Student: The target is a fungal ribosomal protein/NADH dehydrogenase domain-containing protein, with this sequence: MSWKSLLSKNIKELRIQLSPAQTSAPGSNGIRDFILSNYKSIKAANPHLPVLIREAPGTEARAIARYAFGAERIISLENLTAAQVETQFKLLAETKPSSSEL

The starting binder is a nanobody: QLQLVESGGGLVQPGGSLRLSCEASGFAVRTNTVYWYRQAPGKQRELVAFITGTGFRNYADSVKGRFTISRDNAKNTVYLQMNSLRPEDTAIYYCAKDEQFGVEHVEYWGKGTPVTVSS

Predicted complex (target, then binder):
């Protein structure tokens, strides 16, 4: 089942933060591997969804989903494997924001 | 009209280096993701590297540490610096860009630039 197309049903912008590859920050290895395998297919399934990936030294790996009216969900990706990262994004895509989050 | 033109390929000995160029027209490399792919004879096309509009760069495991993707926004050009080349890197190299026109998803490809690594 392609969970990827569900990302843009509610999410207006997806931001991903991680440490640079050069810093030997293994807590970002899983998200970095996930991005390699999945970025193109996520963009293809959600062509109008901004997926903004930024590196900063010392940054713990995380994803931030922005919804309508400025509401956000933040999920930690630090120290997850690529498979665990996929599980987190699948949950994010499949879990609708509540009215209190909007 | 969107267009991608690759150049810089050639014949090189193992351990050598080449810099490939992908000159874009019809879109800005500054704000778009550009991909490098390669296809060896009889093999499926494989992703080598990409650079996003924010400047995030990612690489296939087979080329990490040897290849560097970069861009020059003023020249609207994306580069692939290939160092420590191996015979396994022999392929036609393509740059590519995905585009969305309404509900239609369209892939744009260059004609490719051949790279041969042999002694």
């Amino acid at each position: 089942m392609s969970w990827k197309s569900l990302l843009s049903k509610n999410i207006k912008e997806l931001r991903i933060q991680l440490s640079p590859a050069q810093t030997s920050a293994p807590g970002s290895n899983g998200i970095r591997d996930f991005i390699l395998s999945n970025y193109k297919s996520i963009k293809a399934a959600n062509p109008h969804l901004p997926v903004l990936i930024r590196e900063a030294p010392g940054t713990e790996a995380r994803a931030i989903a922005r919804y309508a009216f400025g509401a956000e969900r933040i999920i930690s990706l630090e120290n997850l494997t690529a498979a665990q990262v996929e599980t987190q994004f699948k949950l994010l895509a499949e879990t609708k924001p509540s009215s209190s989050e909007l | 009209q969107l267009q991608l033109v690759e150049s810089g390929g050639g014949l090189v000995q193992p351990g050598g280096s080449l810099r490939l160029s992908c000159e874009a027209s019809g879109f800005a490399v500054r704000t778009n993701t550009v991909y490098w792919y390669r296809q060896a004879p009889g093999k499926q096309r494989e992703l080598v590297a990409f650079i996003t509009g924010t400047g995030f760069r990612n690489y296939a495991d087979s080329v990490k540490g040897r290849f560097t993707i970069s861009r020059d926004n003023a020249k609207n050009t994306v580069y692939l610096q290939m160092n420590s080349l191996r015979p396994e890197d022999t392929a036609i190299y393509y740059c590519a860009k995905d585009e969305q026109f309404g509900v239609e998803h369209v892939e744009y490809w260059g004609k490719g630039t051949p790279v041969t690594v042999s002694s």

With each chain numbered sequentially, not by an antibody scheme, how does the binder sit?

Tutor: All the structures and binding outcomes here are computed, not measured. The binder's Thr33, Phe50 and Thr52 gather around the target's Tyr39, on a helix. Its Tyr35, Tyr37 and Glu107 meet the neighbouring target Lys40, with the like charge of binder Arg45 nearby. CDR2 also reaches the target strand containing Ile53, while CDR3 lies against target Ala44 and Pro47.

Student: T52W replaces a CDR2 threonine that rests on the target's Tyr39. Is this variant a gain, a loss or neutral for binding?

Tutor: A predicted loss, so the starting design remains the reference, our best so far. The variant has no reliable pose to read contacts from. Tryptophan may simply be too bulky beside Tyr39.

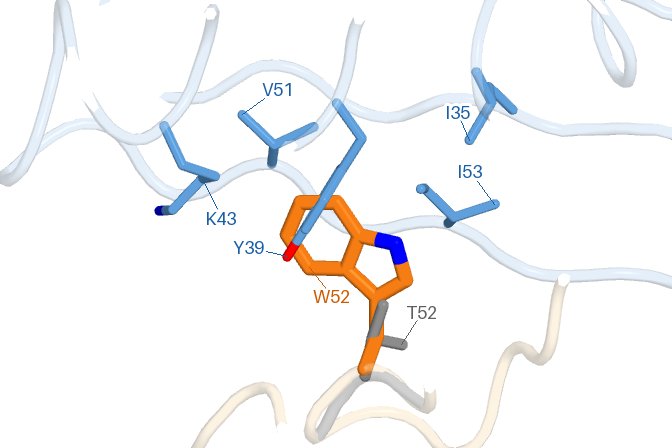
T52W laid onto the earlier pose, with the old side chain gray, the new one orange, and target residues including Tyr39, Lys43 and Ile53 blue. In every panel, a dashed line is a polar contact in that particular model; the text counts only contacts that most of the models share.

Student: In CDR3, His105 lies against the target's Ala44. Should H105T go into the affinity-maturation round?

Tutor: Yes, it boosts predicted binding greatly and becomes the reference. Thr105 only grazes Ala44, and binder Tyr37 loses its hydrogen bond to target Lys40, so the contacts don't explain the gain. Perhaps a smaller side chain lets the loop sit more comfortably against the helix.

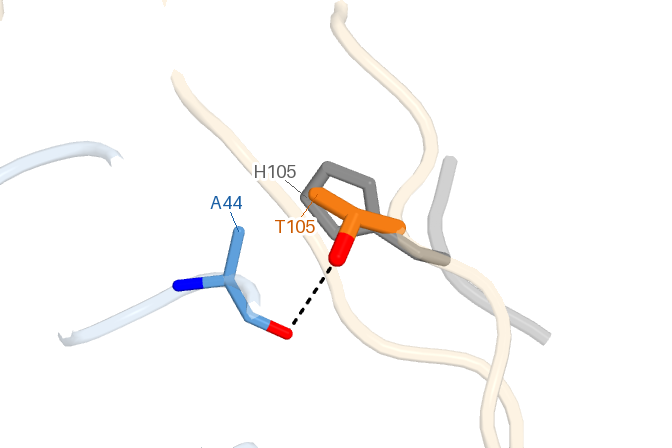
H105T beside the target's Ala44.

Student: Phe56 in CDR2 contacts the target's Leu18, Ile35, Ile53 and Glu55. Can you tell me whether F56H improves or worsens binding?

Tutor: It worsens predicted binding severely, and no dependable pose emerges. That patch is mostly hydrophobic, so a smaller, more polar ring probably covers it poorly and is costlier to bury.

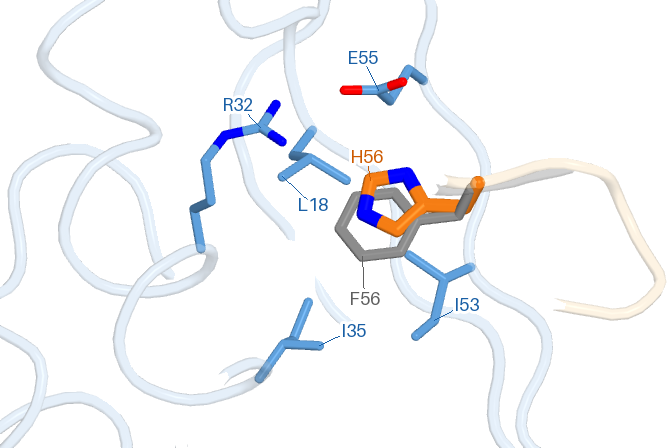
F56H laid onto the earlier pose, among target Leu18, Ile35, Ile53 and Glu55.

Student: Gln100 in CDR3 leans on Pro47, in a target loop. Can Q100P be regarded as beneficial for engaging the target?

Tutor: No, on this reference it is predicted to be highly detrimental, and the binder's placement becomes uncertain. Proline restricts the backbone and removes its amide hydrogen, which this version of CDR3 may not accommodate.

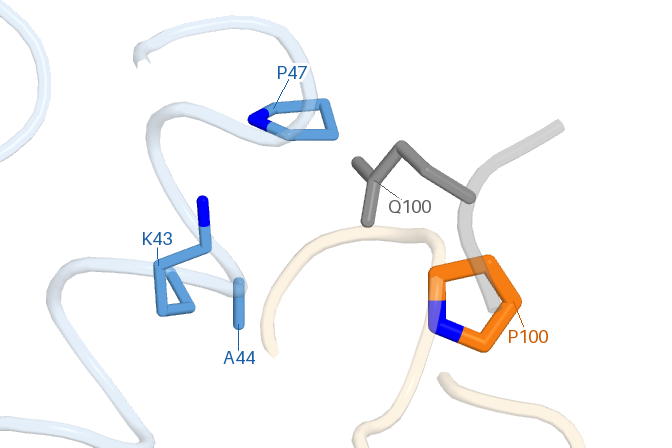
Q100P with the target's Lys43, Ala44 and Pro47.

Student: In the reference, Phe50 of CDR2 covers the target's Ile35, Leu36 and Tyr39. Does the F50Q variant still hold on as well as before?

Tutor: No, it is expected to hold on far less well, and its pose is unresolved. The likely reason is that a flexible, polar glutamine cannot replace a broad ring on this greasy face of the helix.

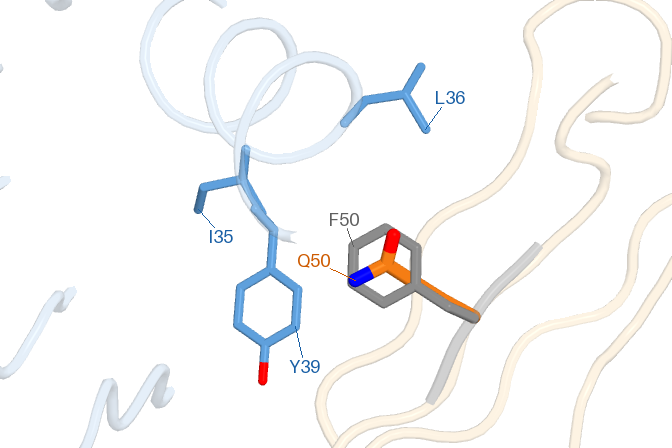
F50Q laid onto the earlier pose, facing target Ile35, Leu36 and Tyr39.

Student: Thr54 in CDR2 touches the target's Leu52 and Arg54 and hydrogen-bonds to the backbone of its Ile53. Would T54E be a step backward?

Tutor: No, a predicted step forward, and it joins H105T in the reference. Glu54 keeps those interactions and also packs against Ile53, so its extra length may suit the strand. The positive charge of target Arg54 could help, although no salt bridge is modelled.

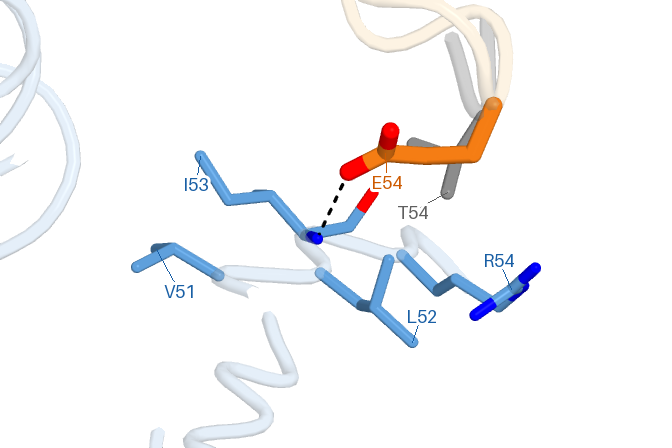
T54E along the target's Val51, Leu52, Ile53 and Arg54.

Student: With Glu54 in place, binder Gln100 still rests on target Pro47. How would you label Q100P here: gain, loss or neutral?

Tutor: A large computed loss. Pro100 hardly reaches Pro47, and binder Asp98 loses its salt bridge to target Lys40. Binder Tyr37 gains a hydrogen bond to that lysine and binder Phe101 meets target His48, apparently without compensating. This suggests that proline shifts CDR3 beyond its own position.

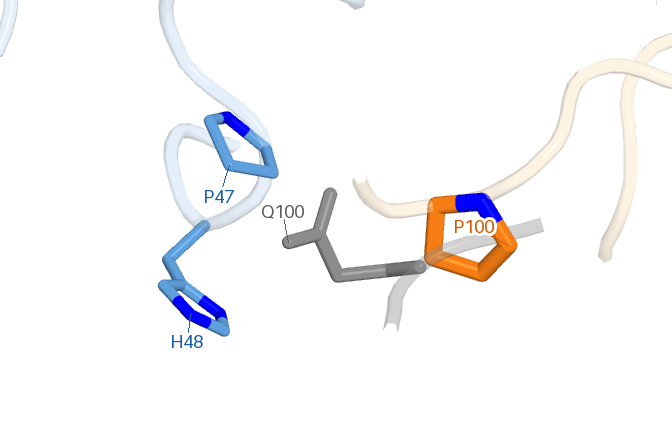
Q100P near the target's Pro47 and His48.

Student: Tyr35 in CDR1 sits against the target's Tyr39 and Lys40. Does Y35Q belong in the affinity-maturation round?

Tutor: No, it badly undermines predicted binding and leaves no trustworthy pose. Glutamine can form hydrogen bonds, but it lacks the flat surface that probably supports the target's ring and the lysine's carbon chain.

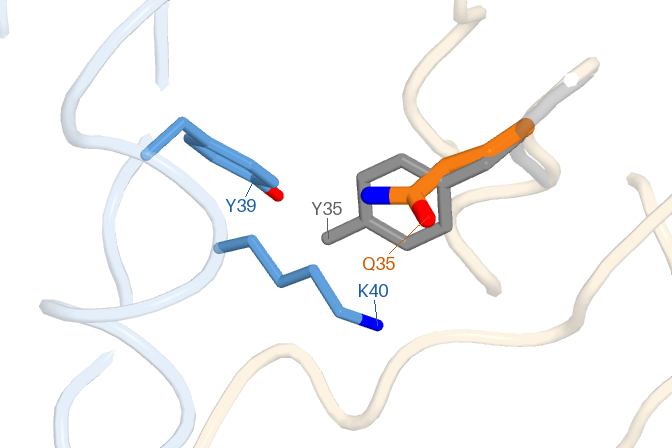
Y35Q laid onto the earlier pose, beside target Tyr39 and Lys40.

Student: Thr33, also in CDR1, both touches the target's Tyr39 and hydrogen-bonds to it. Does T33V improve or worsen binding?

Tutor: It worsens it in the prediction. Val33 still touches Tyr39, but the hydrogen bond is gone. Binder Tyr35 also loses contact with Tyr39, as does binder Glu54 with target Arg54. Since valine has nearly threonine's shape, the hydroxyl seems to help seat the binder.

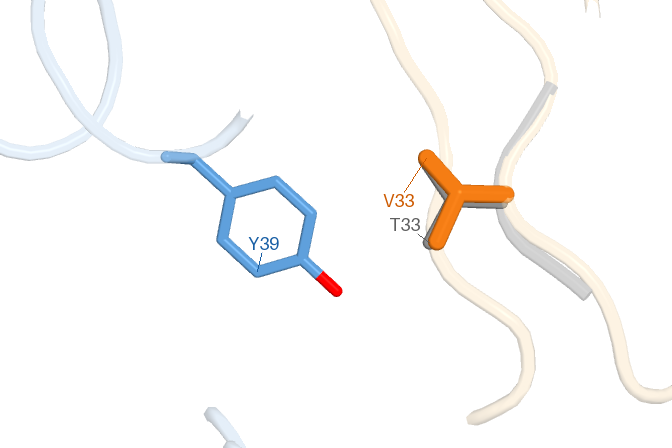
T33V next to the target's Tyr39.

Student: Returning to binder Tyr35, which meets target Tyr39 and Lys40, can Y35I be considered beneficial?

Tutor: No, it is modelled as strongly detrimental, with no settled binding position. Both polar glutamine and hydrophobic isoleucine fare badly here, so the reach and flatness of the ring probably matter more than greasiness alone.

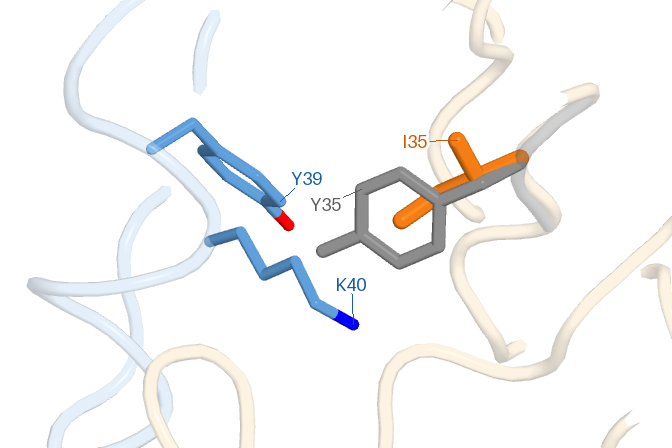
Y35I laid onto the earlier pose, with target Tyr39 and Lys40.

Student: T52R puts arginine where the binder's threonine touches target Tyr39. Does that variant hold the target as well as the reference does?

Tutor: No, its predicted hold is much weaker, and it cannot be placed reliably. As with tryptophan, crowding is a plausible cause, and arginine adds a charge that may be hard to bury.

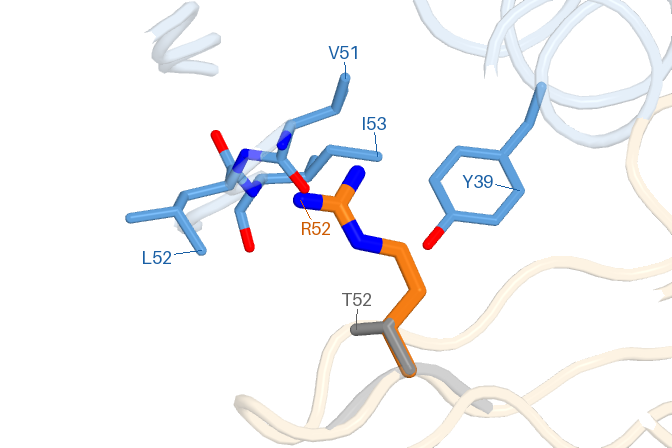
T52R laid onto the earlier pose, near target Tyr39, Val51, Leu52 and Ile53.

Student: Binder Thr105 makes only glancing contact with target Ala44. Would T105L set this binder back?

Tutor: Yes, computed binding worsens sharply, even though Leu105 packs against Ala44. Histidine does so too, and both trail threonine. The position seems to prefer a compact side chain, and closer contact need not mean a better fit.

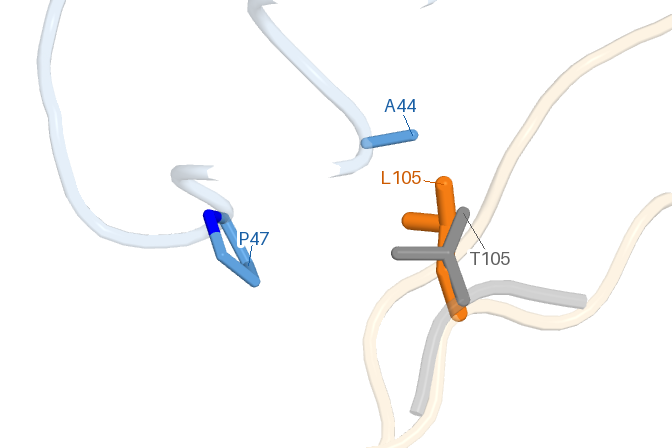
T105L with the target's Ala44 and Pro47.

Student: Binder Glu54 runs along target Leu52, Ile53 and Arg54, hydrogen-bonding to the Ile53 backbone. Is E54W a gain, a loss or neutral?

Tutor: A large predicted loss. The binder adopts a different pose, with Trp54 against target Leu18, Arg32, Ile35, Ile53 and Glu55. That is largely the patch binder Phe56 occupies in the reference, so the big ring may draw the binder out of a better overall arrangement.

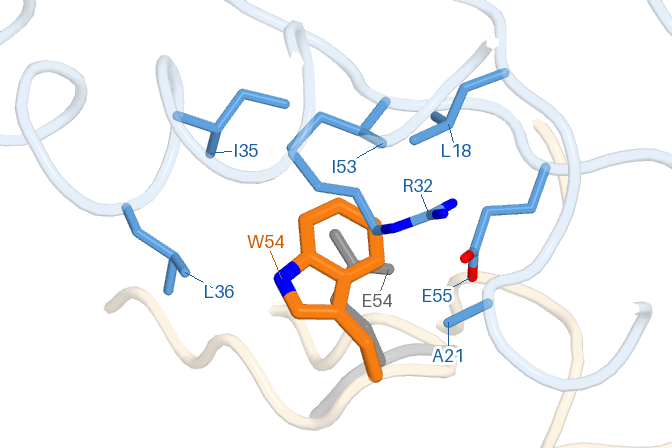
E54W with the old binder laid onto the new pose, among target Leu18, Arg32, Ile35, Ile53 and Glu55.

Student: What about leucine at binder Thr52, against target Tyr39? Should T52L go forward into affinity maturation?

Tutor: No, it is expected to undermine binding heavily, and no clear pose results. Aromatic, charged and aliphatic replacements all lose here, and all are larger than threonine. Limited room is the simplest inference, though the missing hydroxyl could also matter.

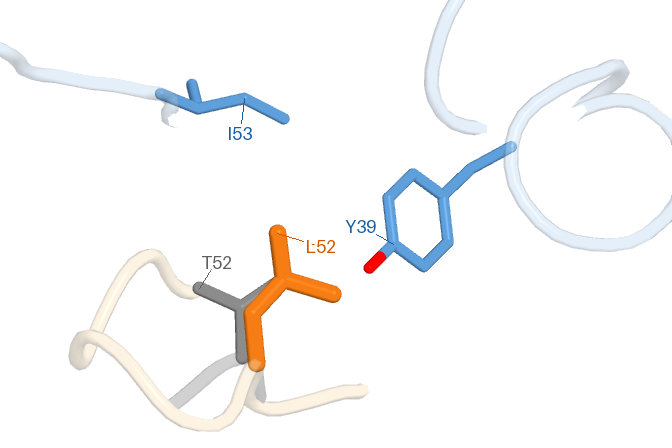
T52L beside the target's Tyr39 and Ile53.

Student: Val103 in CDR3 just brushes the target's Pro47. Can you say whether V103D makes binding better or worse?

Tutor: Better, by prediction, so the swap enters the reference. Asp103 only skims target Pro47 and His48, which doesn't account for the gain. A charged side chain may suit this lightly contacting spot better than a hydrophobic one, or it may favor a useful loop shape.

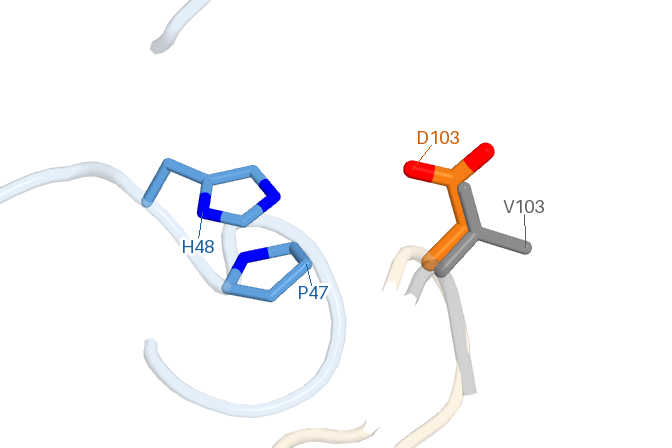
V103D near the target's Pro47 and His48.

Student: In this reference, binder Gln100 again lies on target Pro47. Can Q100P be regarded as beneficial alongside Asp103?

Tutor: No, it is predicted to be inconsequential, and the reference keeps glutamine. Pro100 now packs against Pro47, and binder Tyr37 gains contact with target Lys40. Only V103D separates this variant from the previous Q100P variant, so Asp103 may let the loop accommodate proline. A swap's effect can depend on its neighbours.

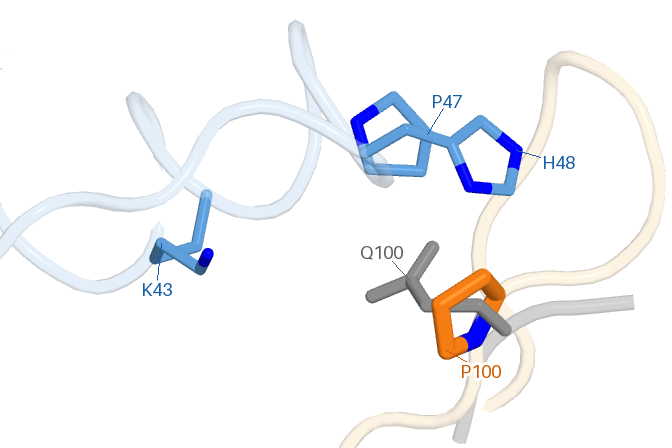
Q100P with the target's Lys43, Pro47 and His48.

Student: Which design ranks best overall?

Tutor: The one carrying H105T, T54E and V103D, which is predicted to bind far better than the start and has a confidently modelled interface. Its sequence is: QLQLVESGGGLVQPGGSLRLSCEASGFAVRTNTVYWYRQAPGKQRELVAFITGEGFRNYADSVKGRFTISRDNAKNTVYLQMNSLRPEDTAIYYCAKDEQFGDETVEYWGKGTPVTVSS

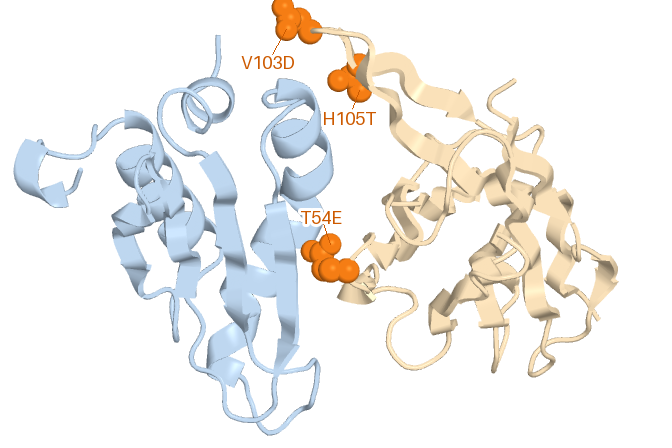
The whole final complex, with the target pale blue, the binder pale orange and the side chains that differ from the start as orange spheres.

Student: So what does this target want from a binder?

Tutor: The predictions favor a close fit around the target's Tyr39, with aromatic rings at binder positions 35 and 50, a hydroxyl at 33 and a small threonine at 52. They favor binder Phe56 on the hydrophobic patch of target Leu18, Ile35 and Ile53, and binder Glu54 along the strand. In the best model, binder Asp98 and Glu107 also form salt bridges with target Lys40, while binder Asn58 and Gly102 hydrogen-bond to target Arg32 and His48 respectively, though no swap tests those positions.

In CDR3, the predictions prefer compact threonine at 105, aspartate over valine at 103, and glutamine as the safer choice at 100, where proline is tolerated only alongside Asp103. They argue against extra bulk at binder positions 52 and 105, tryptophan at 54, removing the hydroxyl at 33, and trading the binder's Tyr35, Phe50 or Phe56 for smaller or more polar side chains.